Redesigning a minibinder for RuvC, round by round

The target is the bacterial crossover junction endodeoxyribonuclease RuvC.

Target sequence: MPVPTSHSEPPILRRILGVDPAASGPTGYGVIETDGRNFHVLRYGALRIPPKRQKSSPGACLQDVHALLCQLIEEFHPNALAVESVFTALNMRTALRLAEVRGVVLLAAEQHGVEVRSYSPREVKACVAGYGHADKKQMQLMVRALLKMEETPEPSDAADALAVALCHLQGEQFARRFGLSGDPRSRRSLKTVAPVAPVASRSRSAARISSPQPPR

Starting minibinder sequence: MEDLVRILRKLIRELEEIQKTRSPEEIRKHKRPWIQIDQIKMILEGESFTREEIYHLGGMLHNALRRMDDPDVQEKLREFEEFLREHGYDEIMQ

Co-folded model of the target and the binder:
């Protein structure tokens, strides 16, 4: 495959599915497309699970999350899925519920051959809003601004998912522009990719790692 | 407010010129500040901004420049801080 080298090559589109899993509230999602210079939102929202259903049919709620992710992957063919990690949960019950939802996210991505990358809440805030303790309003402000939306995306869970996707994309763009070995198109940068084909024939590339726990 | 947008755009252009003269190694030394400057540039390419957005961008730029020990960047930081004090934008430096 020829390496994209410059200004004369056609832009390579990448799509990222961002996911903000929740233990007891809505699960946020967002799909962003980029040509390496501009970001375009293709879809965003939140899957709301009624408290009665969460309490009476927790397995069905996990099935609903799985179905949503599969639908998004099948519709948009993302090159990667960016998900927020379970690092700062306040208690064991919440942490276990987040791990269950996260497991469903990993399963859906694996079934479709989609690479998964994990980001801590602190990483996302530092990446998108400039520092790791940014508040929710600052995050939403930056999401709107970076995506050039007329209004802050609603609900806030969707904005959080878009933020996770943006965090992933900004890391990729920096690596591509400035290279680690002095070559902007170094061997460490992403190769030219076509839009992702349906999952049945997709290799199970880099979705194998999610160890986001930063040292304290 | 228009004056704050104007100075931010001016500084971004000047910072881009400094960036062009730096090696990839020098850029990597200040990776996060340069990413933040790129973010500000992307947003400022838009056409309309709220007061809250512009104030946040000012704070982001101020924080990014303070983290860079580059003498040319530090000169831009001094110019920015002087502007902020002279035009009543002191809270941005907090």

All structures and binding changes described here are computational predictions, not measurements.

Round 1. What does His56Lys do in the binder's fourth helix?

Result: It ranks worse than the starting design. The histidine hydrogen bonds to the backbone of the target's Ala129 and rests against Tyr131, Gln138 and Met142. Lysine keeps only the Met142 contact, and binder Arg28 also loses touch with the target's Leu180. A flexible chain seems a poor replacement for a flat, polar ring here.

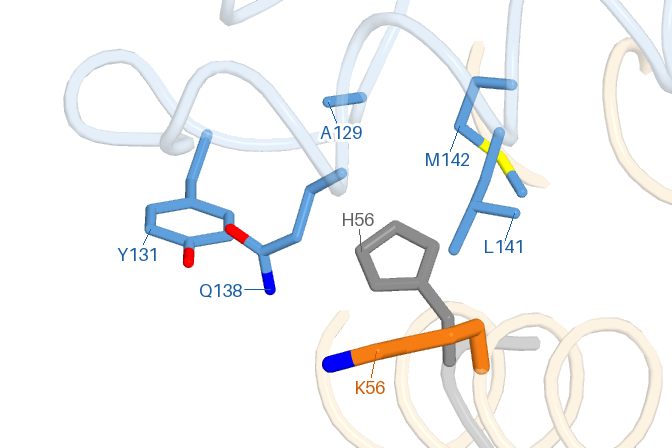
His56Lys near the target's Ala129, Tyr131, Gln138, Leu141 and Met142, with the old side chain in gray, the new one in orange and target residues in blue. In every panel, a dashed line is a polar contact in that particular model; the discussion ignores those that don't recur across predictions.

Round 2. How does Glu52Arg, a charge reversal one turn earlier, fare?

Result: The ranking is about the same. The glutamate forms a salt bridge with the target's Lys137. Arginine puts a positive charge near that lysine but also leans against Leu141. The new contact may offset the repulsion, or the salt bridge may be worth little.

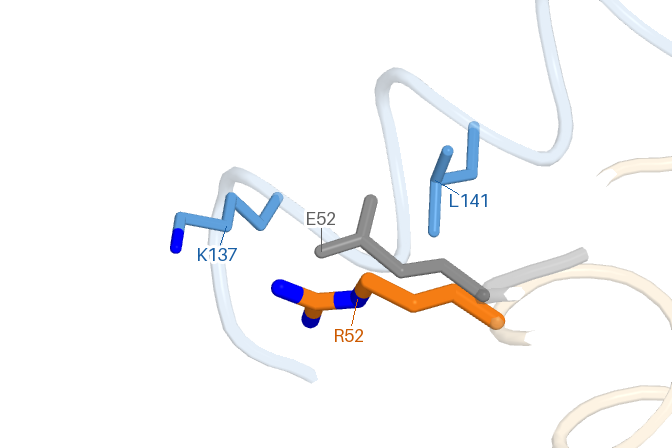
Glu52Arg beside the target's Lys137 and Leu141.

Round 3. What about Glu52Pro at the same position?

Result: This substitution ranks about level with the starting design. Proline gives up the salt bridge and only grazes the target's Leu141. With two very different replacements tolerated, the pairing with Lys137 looks dispensable. Neither substitution is kept.

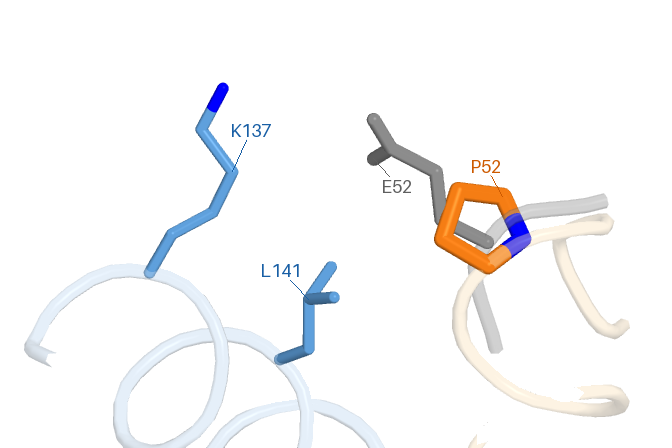
Glu52Pro beside the target's Lys137 and Leu141.

Round 4. What happens with Gln39Ala in the binder's third helix?

Result: It is predicted to stabilize the complex greatly, and this becomes the working design. The glutamine hydrogen bonds to the target's Gln170 and the backbone of Cys127, and presses against Leu146. Alanine only brushes Leu146 and Gln170, so the lost contacts don't explain the gain. Perhaps glutamine crowds the site, or burying its amide costs more than the bonds repay.

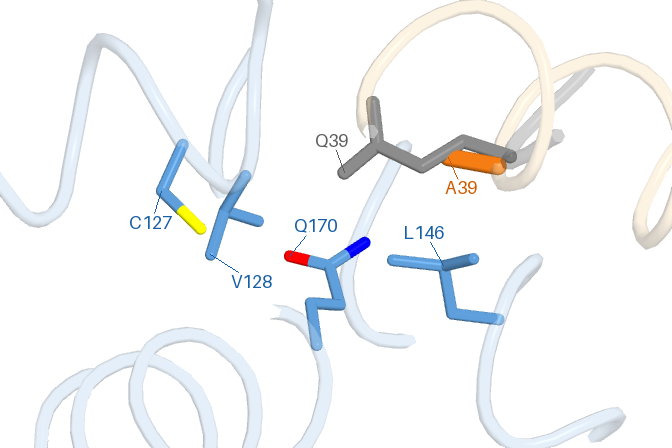
Gln39Ala with the target's Cys127, Val128, Leu146 and Gln170.

Round 5. How does Ile43Val, one turn further along, compare?

Result: The design ranks better, and Val43 joins Ala39 in the working design. Valine is one carbon smaller yet meets the same hydrophobic patch on the target: Met142, Ala145 and Leu146. Elsewhere, binder Arg28 gains contact with the target's Phe174, and binder Gln36 with Gly130. The smaller side chain may let the helix settle more snugly.

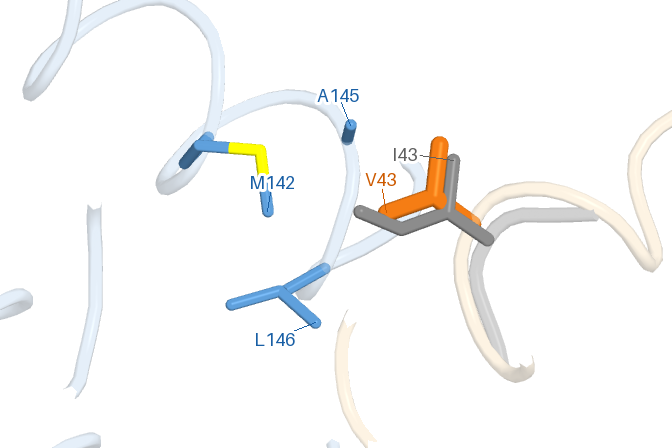
Ile43Val against the target's Met142, Ala145 and Leu146.

Round 6. What is the effect of Asn63Thr in the fourth helix?

Result: The ranking hardly moves, so Asn63 stays. Asparagine hydrogen bonds to the backbone of the target's Gly130 and lies against Tyr131. Threonine loses the bond and only skims the tyrosine, which suggests these contacts add little.

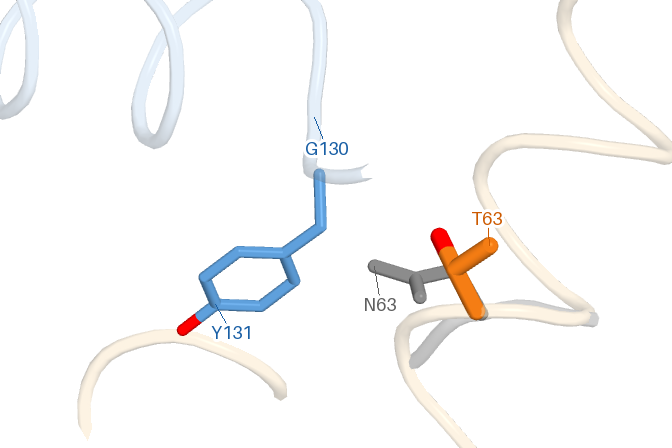
Asn63Thr near the target's Gly130 and Tyr131.

Round 7. What does Met60Leu do in the same helix?

Result: It ranks far worse than the working design. Methionine fits against the target's Ala129, Gly130 and Met142, while leucine trades Gly130 for Tyr131. Binder Gln36 loses its hydrogen bond to the target's Ala126 backbone, and binder Arg28 loses both its Phe174 contact and its bond to the Phe178 backbone. Both side chains are hydrophobic, so shape is the likely cause: branched leucine may not follow the target's loop as slender methionine does.

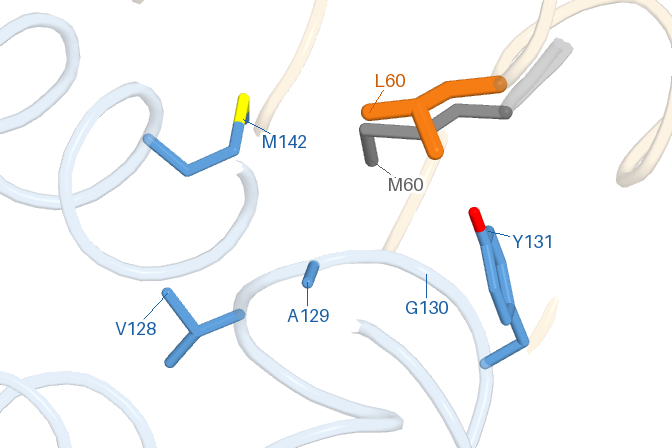
Met60Leu with the target's Val128, Ala129, Gly130, Tyr131 and Met142.

Round 8. How does Arg32Met in the third helix fare?

Result: The substitution is predicted to stabilize the complex, and Met32 enters the working design. Arginine has no consistent contact with the target, whereas methionine settles against Ala126 and Cys127. The backbone of binder Met60 also gains a hydrogen bond to the target's Tyr131. A nonpolar chain probably suits these small helix residues better than a charged one that prefers water.

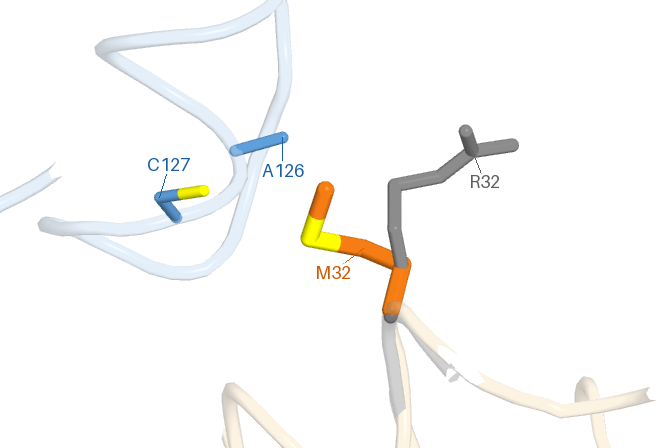
Arg32Met beside the target's Ala126 and Cys127.

Round 9. What happens with Leu57Pro in the fourth helix?

Result: The design ranks far worse. Leucine touches the target's Met142, but with proline the binder cannot be placed reliably, so its contacts are unknown. Proline lacks the backbone hydrogen that holds a helix together, and it may distort the one carrying binder His56 and Met60.

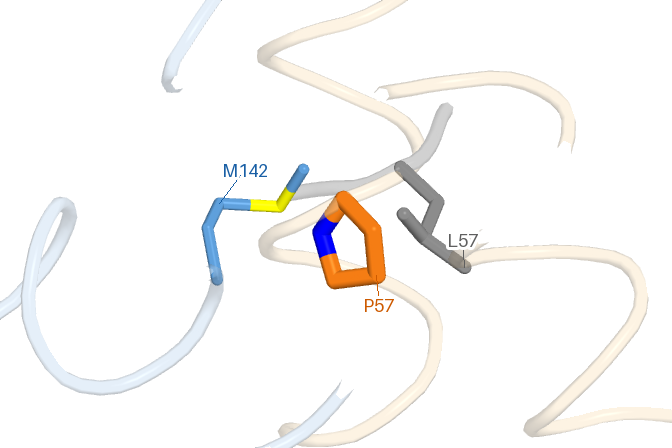
Leu57Pro near the target's Met142.

Round 10. What comes of Gln36Tyr in the third helix?

Result: It is predicted to destabilize the complex strongly. In the working design, glutamine hydrogen bonds to the backbone of the target's Ala126 and Gly130. Tyrosine lies across Val128, Ala129, Gly130 and Met142 but makes neither bond. A few contacts appear elsewhere, while binder His56 and Arg28 lose their bonds to the target's backbone. Wider contact apparently cannot replace well-placed polar groups.

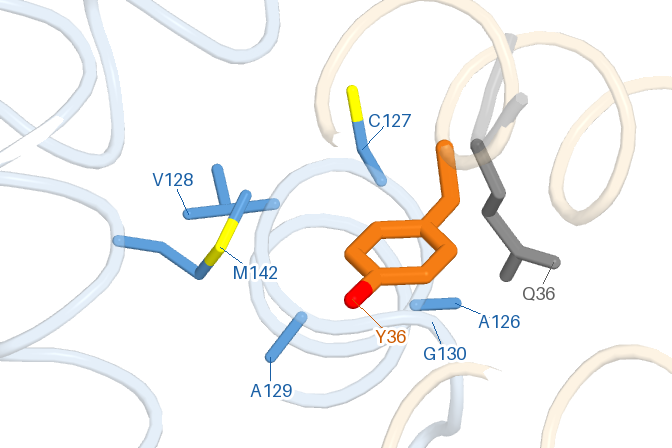
Gln36Tyr with the target's Ala126, Cys127, Val128, Ala129, Gly130 and Met142.

Round 11. How does His56Ile compare with the working design?

Result: It ranks far worse. Isoleucine still reaches the target's Gln138 and Leu141, but gives up Tyr131, Met142 and the hydrogen bond to Ala129. Binder Gln36, Gly59 and Met60 also lose links to the target's Gly130 and Tyr131, though binder Arg67 gains a contact with that tyrosine. The histidine seems to support a whole network around this loop.

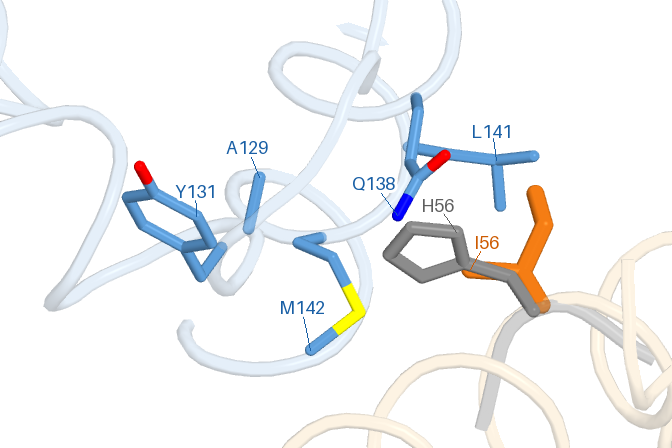
His56Ile among the target's Ala129, Tyr131, Gln138, Leu141 and Met142.

Round 12. What does Ile35Tyr do in the third helix?

Result: A large destabilization of the complex is predicted. Isoleucine nestles against the target's Gln170 and Phe174. With tyrosine, the binder's position is too uncertain to assign contacts. The ring may simply be too large for the space.

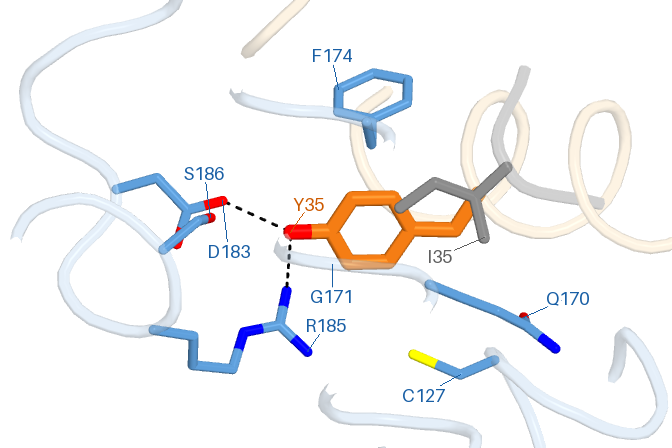
Ile35Tyr with nearby target residues, including Cys127, Gln170, Gly171 and Phe174.

Round 13. What about Gln36Leu?

Result: This ranks far worse than the working design. Leucine touches the target's Gly130 but cannot hydrogen bond through its side chain. As with tyrosine, binder His56 and Arg28 lose their bonds to the target's backbone, despite a few new nonpolar contacts elsewhere. Leucine is close to glutamine in size, which points to the missing amide more than to bulk.

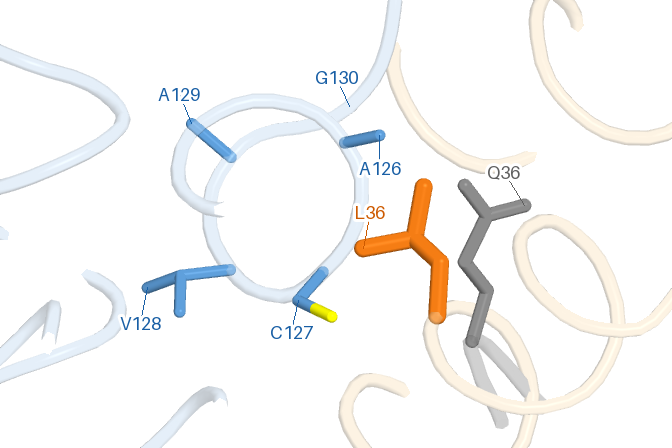
Gln36Leu beside the target's Ala126, Cys127, Val128, Ala129 and Gly130.

Round 14. What is the effect of Arg28Gln in the second helix?

Result: There is no clear change in rank, and Arg28 stays. Arginine lies along the target's Phe174, Phe178 and Leu180 and hydrogen bonds to the Phe178 backbone. Glutamine keeps only Leu180. The Arg28 contacts lost in other rounds are therefore more likely a symptom of altered fit than the cause of those outcomes.

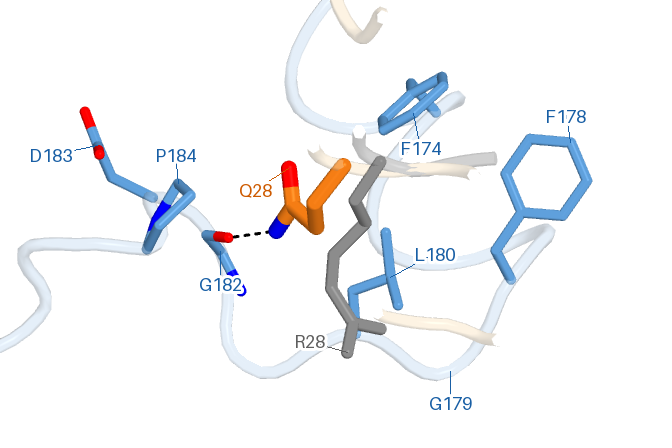
Arg28Gln with nearby target residues, including Phe174, Phe178, Gly179 and Leu180.

Round 15. How does Glu53Val in the fourth helix fare?

Result: Predicted stability is essentially unchanged, and Glu53 is retained. Valine preserves the contact with the target's Leu141 but drops the salt bridge to Arg144, and binder Met42 loses touch with the target's Leu146. As at binder position 52, the charge pair appears to contribute little.

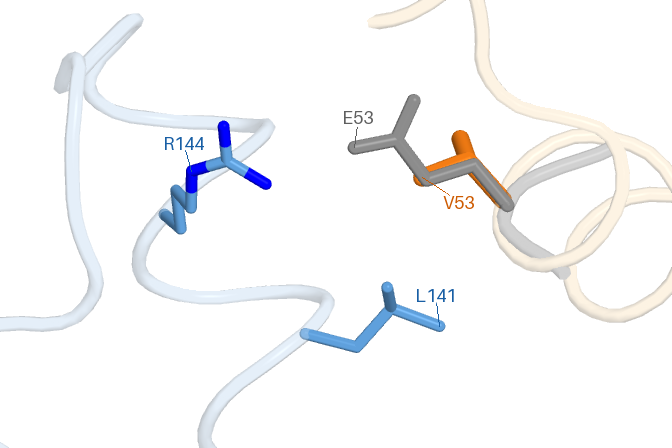
Glu53Val beside the target's Leu141 and Arg144.

Round 16. What happens with His56Gly?

Result: The design ranks far worse. Glycine has no side chain and keeps no lasting contact with the target, and neighboring binder Leu57 loses its hold on the target's Met142. Glycine also tends to loosen helices. Like lysine and isoleucine, it gives up the Ala129 bond and the Tyr131 contact, suggesting that histidine's value lies in supplying both.

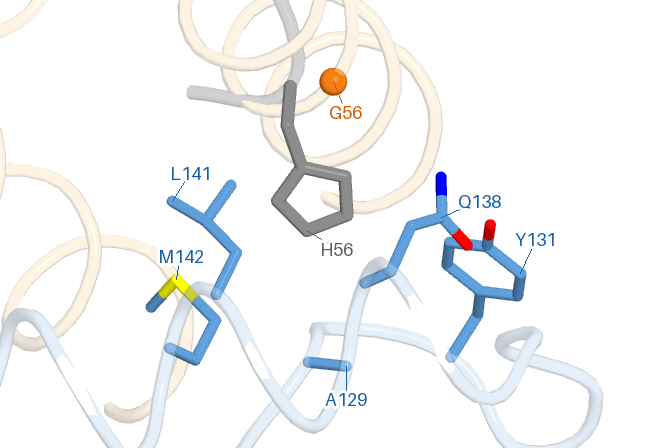
His56Gly with the target's Ala129, Tyr131, Gln138, Leu141 and Met142.

Round 17. What does Ile27Ala do in the second helix?

Result: It is predicted to destabilize the complex. Isoleucine sits against the target's Phe174 and Phe178, while alanine makes only glancing contact with Phe178. The binder shifts: its Gln36 finds new backbone partners, but its Met32 leaves the target's Ala126 and Cys127, and its Ile35 leaves Phe174. Hydrophobic bulk against the two rings probably helps hold the binder in position.

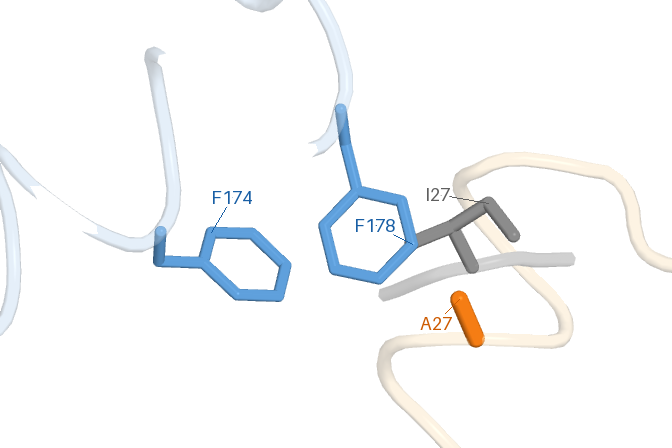
Ile27Ala facing the target's Phe174 and Phe178.

Round 18. What comes of Gln36Trp?

Result: It ranks worse than the working design. The binder shifts, and tryptophan spreads over the target's Cys127 through Gly130 and Met142. It hydrogen bonds to the Val128 backbone, which may be why the penalty is milder than for tyrosine or leucine. Like them, though, it lacks glutamine's bonds to Ala126 and Gly130.

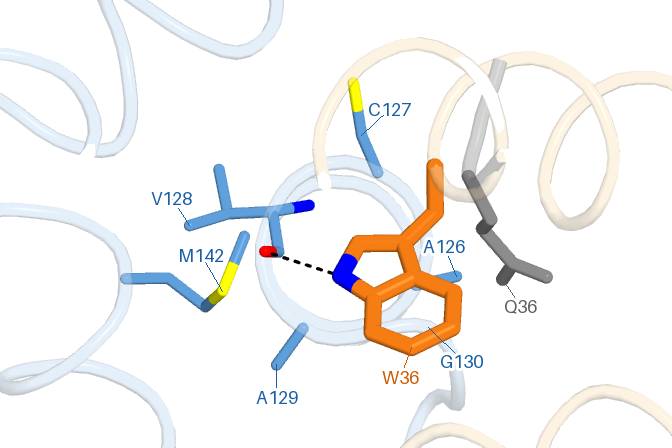
Gln36Trp with the target's Ala126, Cys127, Val128, Ala129, Gly130 and Met142.

The best design overall is Arg32Met/Gln39Ala/Ile43Val. It ranks far better than the starting design, and its interface is predicted with confidence.

Final sequence: MEDLVRILRKLIRELEEIQKTRSPEEIRKHKMPWIQIDAIKMVLEGESFTREEIYHLGGMLHNALRRMDDPDVQEKLREFEEFLREHGYDEIMQ

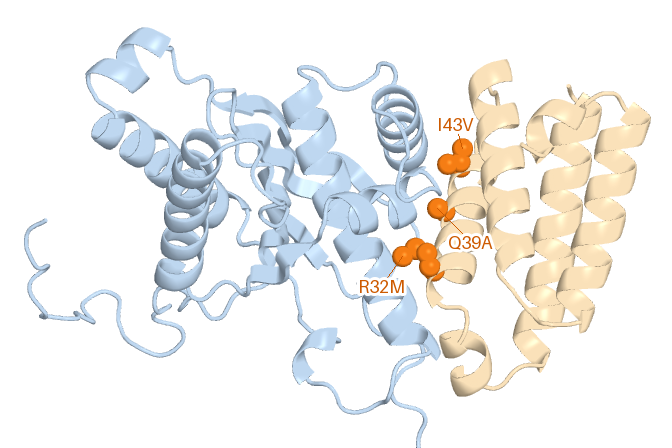
The final complex, with the target in pale blue, the binder in pale orange and the side chains that differ from the start as orange spheres.

For this target, the predictions favor a binder that fits closely around RuvC's Ala126 to Tyr131 and the neighboring Met142. Binder Gln36 and His56 supply hydrogen bonds to the backbone there, and every replacement tried for either ranks worse. Unbranched, hydrophobic methionine suits binder positions 32 and 60.

Facing the target's Leu146, smaller side chains are favored: alanine at binder position 39 and valine at 43. Around the target's Phe174 and Phe178, the predictions favor keeping isoleucine at binder positions 27 and 35. Binder positions 28, 52, 53 and 63 tolerate the substitutions tried, even at the cost of a salt bridge or hydrogen bond.

The changes to avoid in the binder, by these predictions, are shrinking Ile27, putting tyrosine at 35, proline at 57 or leucine at 60, and trading the hydrogen bonds of Gln36 or His56 for hydrophobic bulk.